Researcher: The target is an LVIVD repeat-containing protein from Flavobacteriaceae: MKKPTYKVILLLMTLLLNACIWNTVDDDIIEPGFQQPQQYEAVTMLISEFENSTALLPAEPITETGKIYVKDGFLFINRPNKGFHVFDNSNPSAPVNLAFLKVLGSSDLSIKNEVLYINNATDLIAVKPNFANNTIEITKRISNTFPELAPPNNCCYHNTPANEIIINWILTE

The starting design is a nanobody: QLQLVESGGGLVQAGGSMRLSCAASRNIIRFLVGWHRQAPGKQRELVAKIYRRWKEYADSVKGRFTISRDNTKNTVYLQMNSLKVEDTAVYYCAARDLGTPEDYWGQGTQVTVSS

Folding the sequences together gives this model.
């Protein structure tokens, strides 16, 4: 019995490799010999600055929206990787834009006993706001609870220095 | 469109207690409500403020005064304990609807602390 020649096996392996390249096209891998710039670039900051960046700011207009949370007469609207718009929702037909809670690298929150639990990039923080004085207190930070912030569709790579943290990914264009 | 009426002021001995009330003419759940005071010859100063369940106090009254609210009665209270002569002032209730730029003020109630 003739072995299928190693040329046929090699050709099949080559075709499989090319098919993987073609089948993984999410903009980054298309064909051999093509190179595309990364669609997104990382936004980083020093960890020392990052850990002090959380604040309750004056109300901001809504421009980009993520998940929405309703609890105890409040409405929170995520601004992806920036924080949360906070509304007084005691009258649901007329909510009032109250403040912007800045939390870099944030996408989700939960609320228990008037404490906000928020992803702050790689960290989990517990935040107690005071809306009478527009202040916050971070009562707990648990570092490295979450993986490094990933780009959309895992399209992209950044070699993050040890003293820096990724807080966002933005289009390169 | 919001009326505020203070009550509960009067004369009290130093070390004594007094409770002020601020009755609102309508629902104040979304309002930032504050007690301010003006002593003779002094500028009006914030004493305490409340928004929903959050409270803030001037340093001079922390531990002695407590602000609270009863939304079913549309009323905000200022409980004043361990009163000092320097607490003597006209006390004003003020409210701001956070959805508008309007401030509303009561007429004031006199508190006099005698030694």

How does it sit?

Modeller: Mostly on CDR2. Numbering sequentially along each chain, binder Y51, R52 and W54 gather around target F74, while binder R52 and R53 form salt bridges with target D88 and E114, respectively. CDR1 and CDR3 add further contacts. All structures and outcomes here are model predictions, plausible but unverified by measurement.

Researcher: Binder Y51 lies against target F74, L98, F131 and A132 and hydrogen-bonds to D88, while binder R53 pairs with target E114. Would Y51H with R53Y make the binder better?

Modeller: Probably not; it looks far worse. No reliable pose emerges. Lost ring packing or lost charge pairing could be responsible.

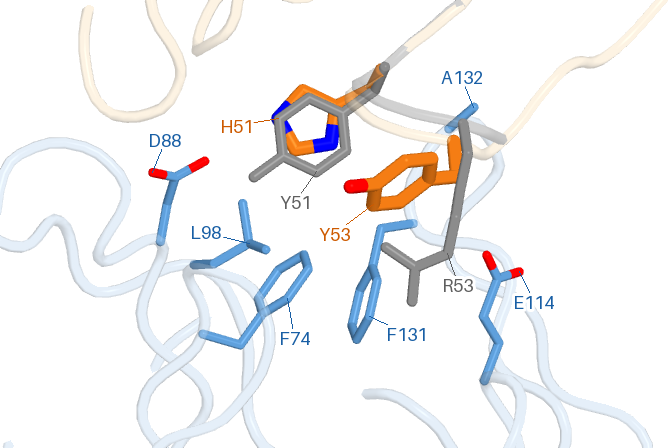
Y51H and R53Y on the earlier pose near target F74, D88 and E114, with old side chains gray, new ones orange and target residues blue. The close-ups each come from a single predicted structure, whose polar contacts are dashed; the text follows the consensus of the predictions, so the two can differ.

Researcher: Binder R30 and K49 hydrogen-bond to the target backbone at A94 and A132. Tell me whether R30N, K49E and R53G improve affinity.

Modeller: No, predicted affinity drops sharply, and the placement is uncertain. Removing three positive charges and adding a negative one probably suits this acidic site poorly.

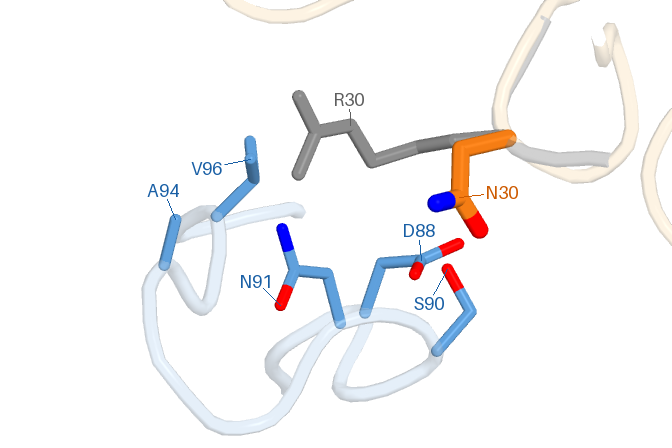
R30N on the earlier pose, near target D88, A94 and V96.

Researcher: Binder K55 grazes target N130 and A132, binder G99 grazes target V96, and binder P101 makes no lasting contact. Will the K55T, G99A, P101G variant bind worse?

Modeller: No, it is predicted to bind better, and becomes the running best. T55's backbone hydrogen-bonds to target N130, A99's methyl rests on target V96, and G101 stays free. Binder R30 also gains a salt bridge to target D88. Any of these gains could contribute.

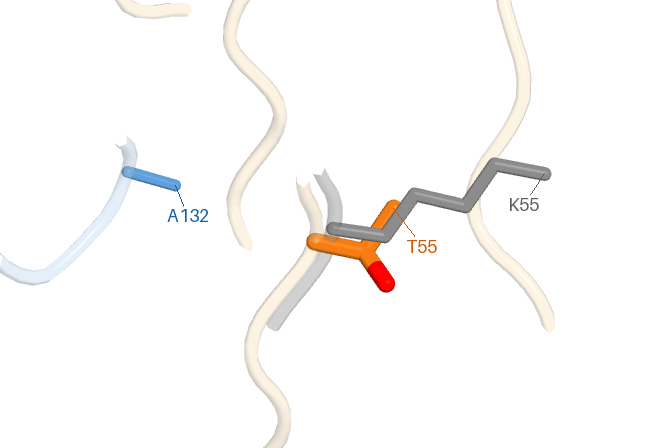
K55T beside target A132.

Researcher: Binder R30 touches target D88, A94 and V96, and binder E56 now hydrogen-bonds to target N133. Is R30G with E56D an upgrade or a downgrade?

Modeller: A predicted upgrade, and the new running best. G30 only brushes target D88, binder L32 loses its packing against target A132, and D56 keeps the bond to target N133. The contacts don't explain the gain.

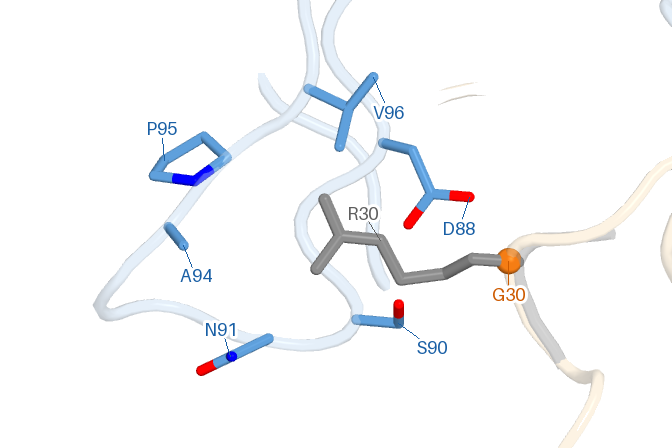
R30G near target D88, A94 and V96.

Researcher: Binder G30 contributes little contact, while W54 covers target F74 and N130 through A132 and hydrogen-bonds to the target's P129 backbone. Would G30R with W54Y help?

Modeller: Probably, yes, and both carry forward. R30 regains target D88, A94 and V96, and target A132 now packs with binder L32 instead of Y51. Y54 keeps tryptophan's packing partners without its hydrogen bond, suggesting that the aromatic surface matters more than that bond.

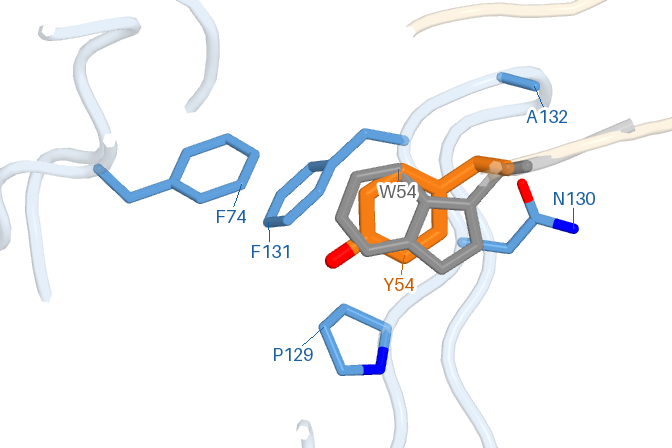
W54Y against target F74 and P129 through A132.

Researcher: Binder R30 is back on target D88, A94 and V96, and binder K49 reaches target A132 and N133. Do R30S and K49N improve affinity?

Modeller: No, modelled affinity drops. S30 hydrogen-bonds to target S90 instead, and N49 scarcely reaches target A132. Both seem too short to keep the original bonds to the target backbone.

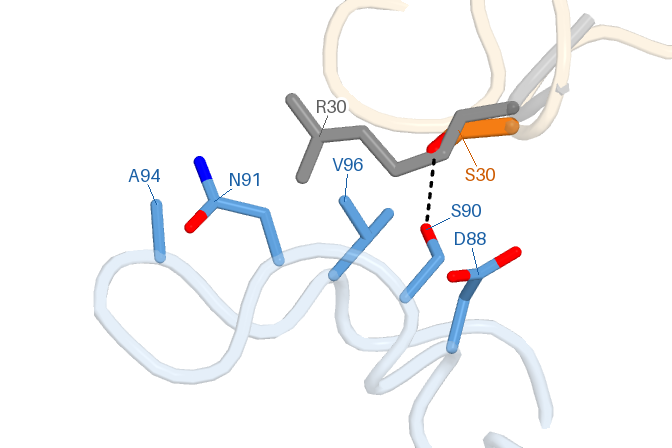
R30S near target D88, S90 and A94.

Researcher: Binder Y51 sits against target F74, L98 and F131. Binder L98 also meets target L98, and binder A99 meets target V96. Will the Y51W, L98W, A99I variant bind worse?

Modeller: Yes, much worse in the prediction, with no dependable pose. All three side chains grow, so crowding is a plausible cause.

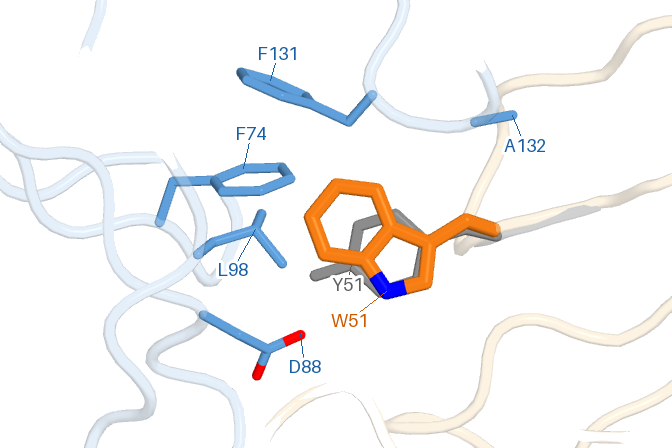
Y51W on the earlier pose, near target F74, L98 and F131.

Researcher: Binder Y51, T55 and D56 hydrogen-bond to target D88, N130 and N133, respectively. Are Y51F, T55E and D56E together an upgrade or a downgrade?

Modeller: A large predicted downgrade, without a settled pose. Phenylalanine lacks the hydroxyl that bonds to target D88, and E55 adds negative charge. Either might hurt.

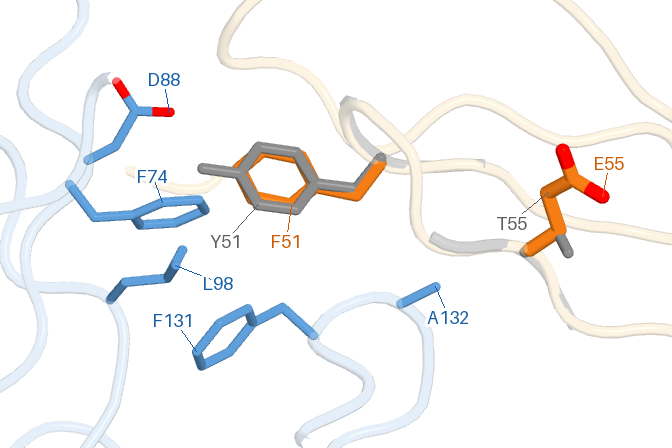
Y51F and T55E on the earlier pose, with target F74, D88 and F131.

Researcher: Binder R30 lies on target D88 and V96, and binder R53 pairs with target E114. Would R30M with R53K make a better design?

Modeller: Probably not; it looks far worse and cannot be placed reliably. Lysine keeps the charge at 53, so arginine's reach and hydrogen bonding may matter at one or both positions.

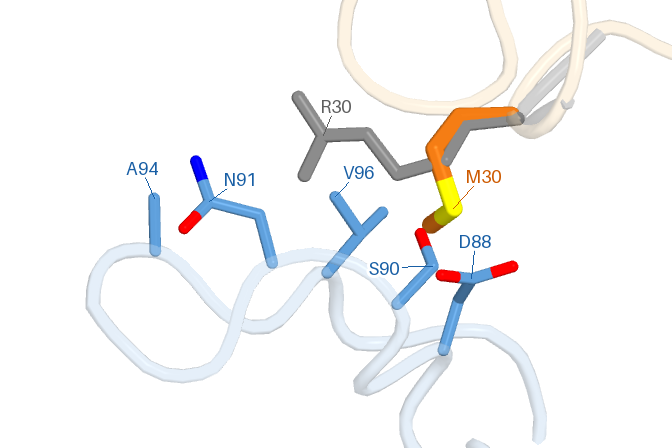
R30M on the earlier pose, near target D88, A94 and V96.

Researcher: Take the same arginines, facing target D88 and E114. Tell me whether R30G with R53T improves affinity.

Modeller: No, computed affinity falls steeply, and the pose is unresolved. Glycine at 30 appears in an earlier improvement, so suspicion falls on T53, probably too short to reach target E114.

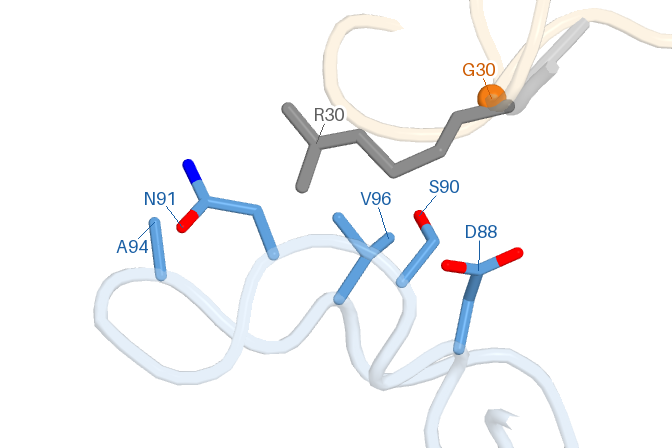
R30G on the earlier pose, beside target D88 and V96.

Researcher: With R30G and R53S at those same contacts, will it bind worse?

Modeller: Yes, far worse, by prediction. The binder shifts, neither new residue holds a contact, and binder L32 and L98 lose their packing on target A132 and L98. The link to target E114 may help hold the whole orientation.

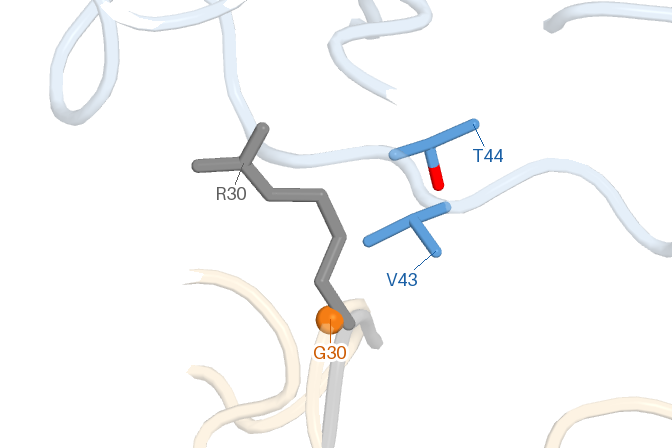
R30G with the old binder laid onto the new pose, near target V43 and T44.

Researcher: Binder R30 and Y51 both touch target D88, and binder D56 bonds to target N133. Is the R30F, Y51R, D56G design an upgrade or a downgrade?

Modeller: A severe downgrade is expected, and no clear pose appears. Arginine at 51 could in principle pair with an acid, but probably replaces the ring's packing poorly. The other mutations may contribute.

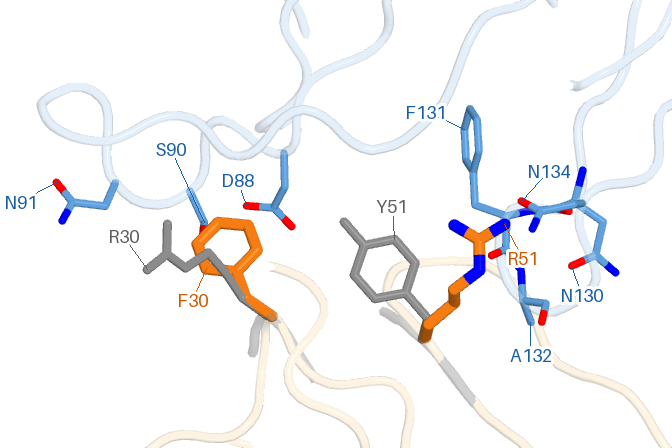
R30F and Y51R on the earlier pose, near target D88, S90 and F131.

Researcher: Binder L32 rests on target A132, alongside those contacts with target D88. Would R30K, L32K and Y51V make the binder better?

Modeller: Probably not; it looks much worse, with no trustworthy placement. Valine loses both ring and hydroxyl, and K32 puts a charge at a nonpolar contact. Both are plausible costs.

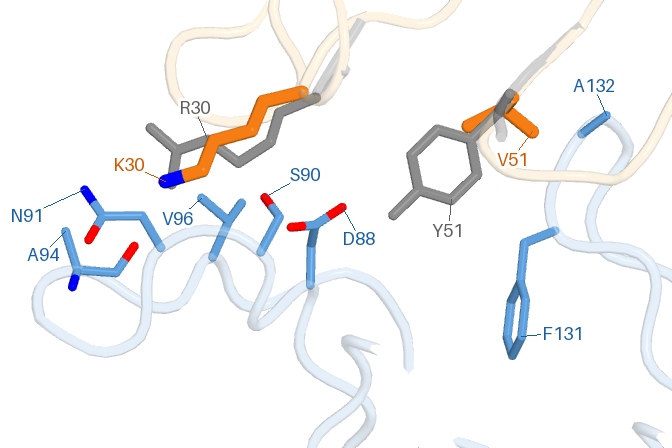
R30K and Y51V on the earlier pose, near target D88, V96 and F131.

Researcher: Binder I29 only skims target S90, and binder A99 sits on target V96. Do I29T and A99Q improve affinity?

Modeller: No, predicted affinity is about steady, so the running best stays. T29 and Q99 make the same contacts, suggesting that these positions have room for polar side chains.

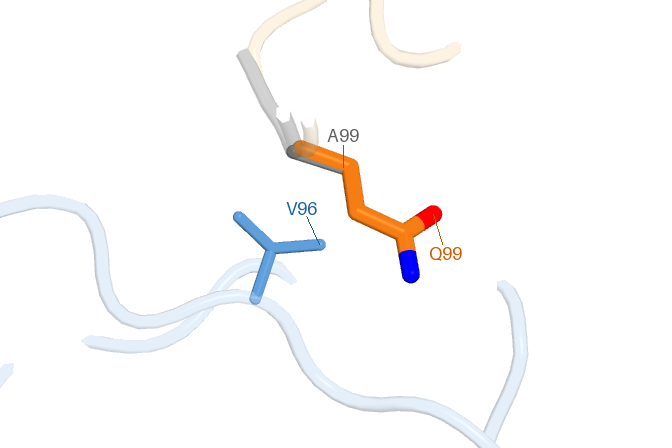
A99Q against target V96.

Researcher: Binder R52 hydrogen-bonds to the target backbone at D72 and G73, lies on target F74 and pairs with target D88, which binder R30 also touches. Will the R30V, R52H variant bind worse?

Modeller: Yes, modelled binding is far worse, with no convincing pose. Histidine, shorter and mostly neutral, probably cannot span that network, though V30 may share the blame.

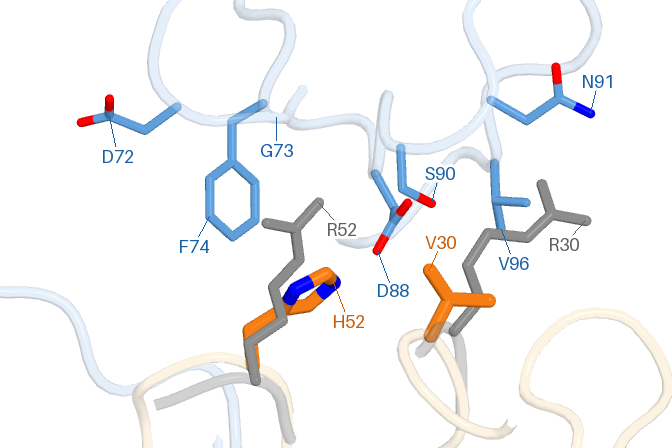
R52H and R30V on the earlier pose, near target D72, G73, F74 and D88.

Researcher: Binder R30 and R52 share target D88, and binder R53 holds target E114. Are R30K, R52Y and R53Y an upgrade or a downgrade?

Modeller: A large computed downgrade. Y52 lies against target F74 and hydrogen-bonds to target D88 and S90, which K30 merely grazes. Y53 rests on target E114, and binder Y51 regains target A132. Both salt bridges and the bonds to target D72 and G73 are gone, and the new contacts apparently cannot compensate.

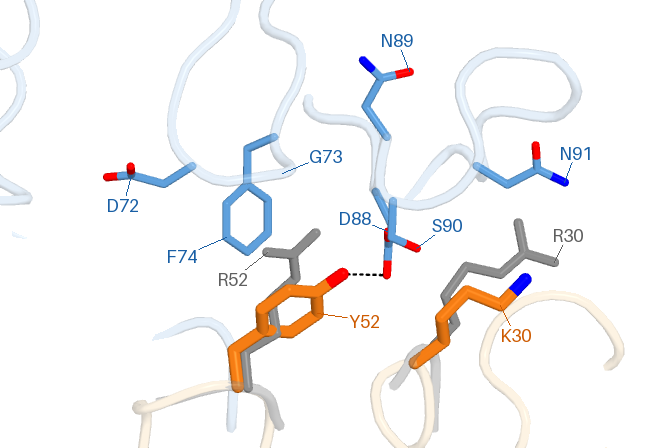
R52Y and R30K near target G73, F74, D88 and S90.

Researcher: Binder I29 skims target S90, binder R53 pairs with target E114, and binder Y54 covers target F74 and F131. Would I29L, R53K and Y54R help?

Modeller: Probably not; the design looks far worse, and its pose is uncertain. Trading a ring for a charge beside two phenylalanines may be costly, and lysine at 53 is again a suspect.

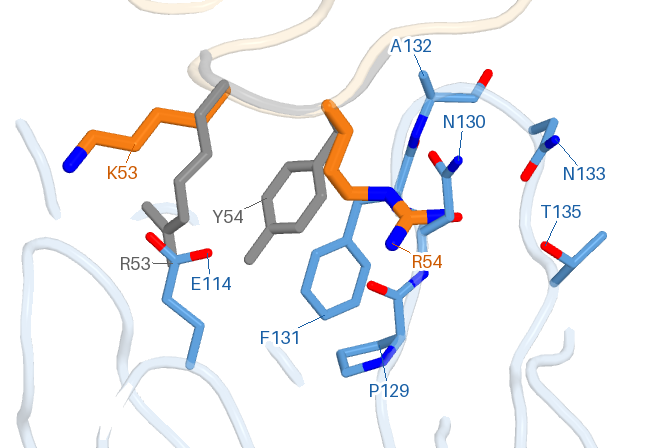
Y54R and R53K on the earlier pose, near target E114, N130 and F131.

Researcher: Binder R53 has its salt bridge to target E114, and binder D56 its hydrogen bond to target N133. Tell me whether R53H with D56L improves affinity.

Modeller: No, expected affinity is roughly unchanged, and neither mutation is kept. H53 touches and hydrogen-bonds to target E114, while L56 rests on target N133 without a bond. A well-placed hydrogen bond can apparently stand in for this salt bridge.

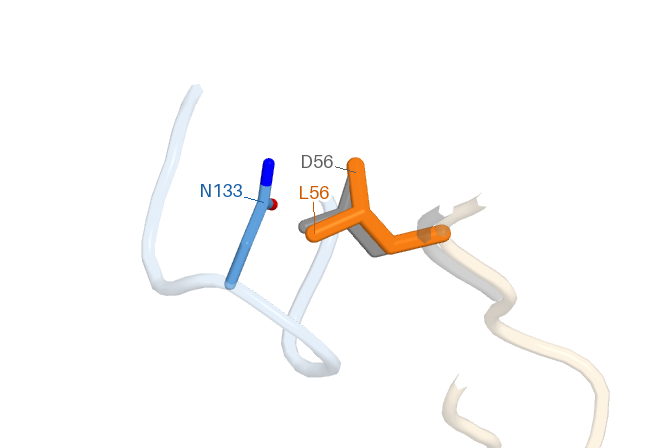
D56L beside target N133.

Researcher: Which design is best overall?

Modeller: The one carrying W54Y, K55T, E56D, G99A and P101G, predicted to bind far better than the start: QLQLVESGGGLVQAGGSMRLSCAASRNIIRFLVGWHRQAPGKQRELVAKIYRRYTDYADSVKGRFTISRDNTKNTVYLQMNSLKVEDTAVYYCAARDLATGEDYWGQGTQVTVSS

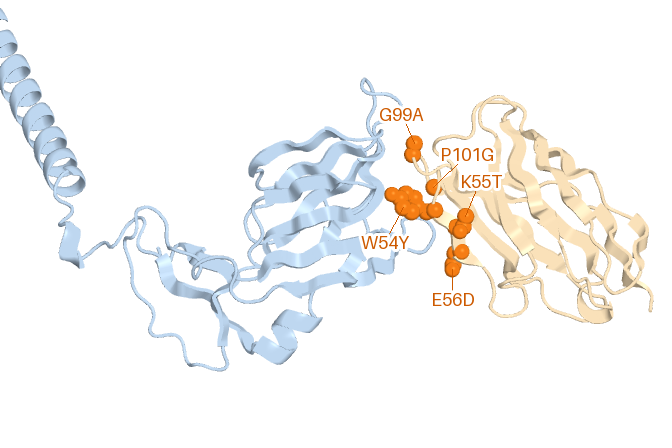
The final complex, with the target pale blue, the binder pale orange and side chains that differ from the start as orange spheres.

Researcher: What does this target want from a binder?

Modeller: The predictions favor aromatic rings against target F74 and F131, with hydrogen-bond donors facing the target's acids. In the binder, that means tyrosine at 51, bonding to target D88, and tyrosine or tryptophan at 54. They favor arginine at 52, linking target D88 to the D72 and G73 backbone, and arginine or possibly histidine at 53, engaging target E114.

Binder R30, K49, T55 and A99 support this core, although glycine can be tolerated at 30, and positions 29, 56 and 99 accept some variety. The predictions argue against replacing binder Y51 or R52, putting tiny side chains or lysine at 53, stripping positive charge, or enlarging several packed residues at once. Because the mutations come in groups, each single-position preference remains an inference.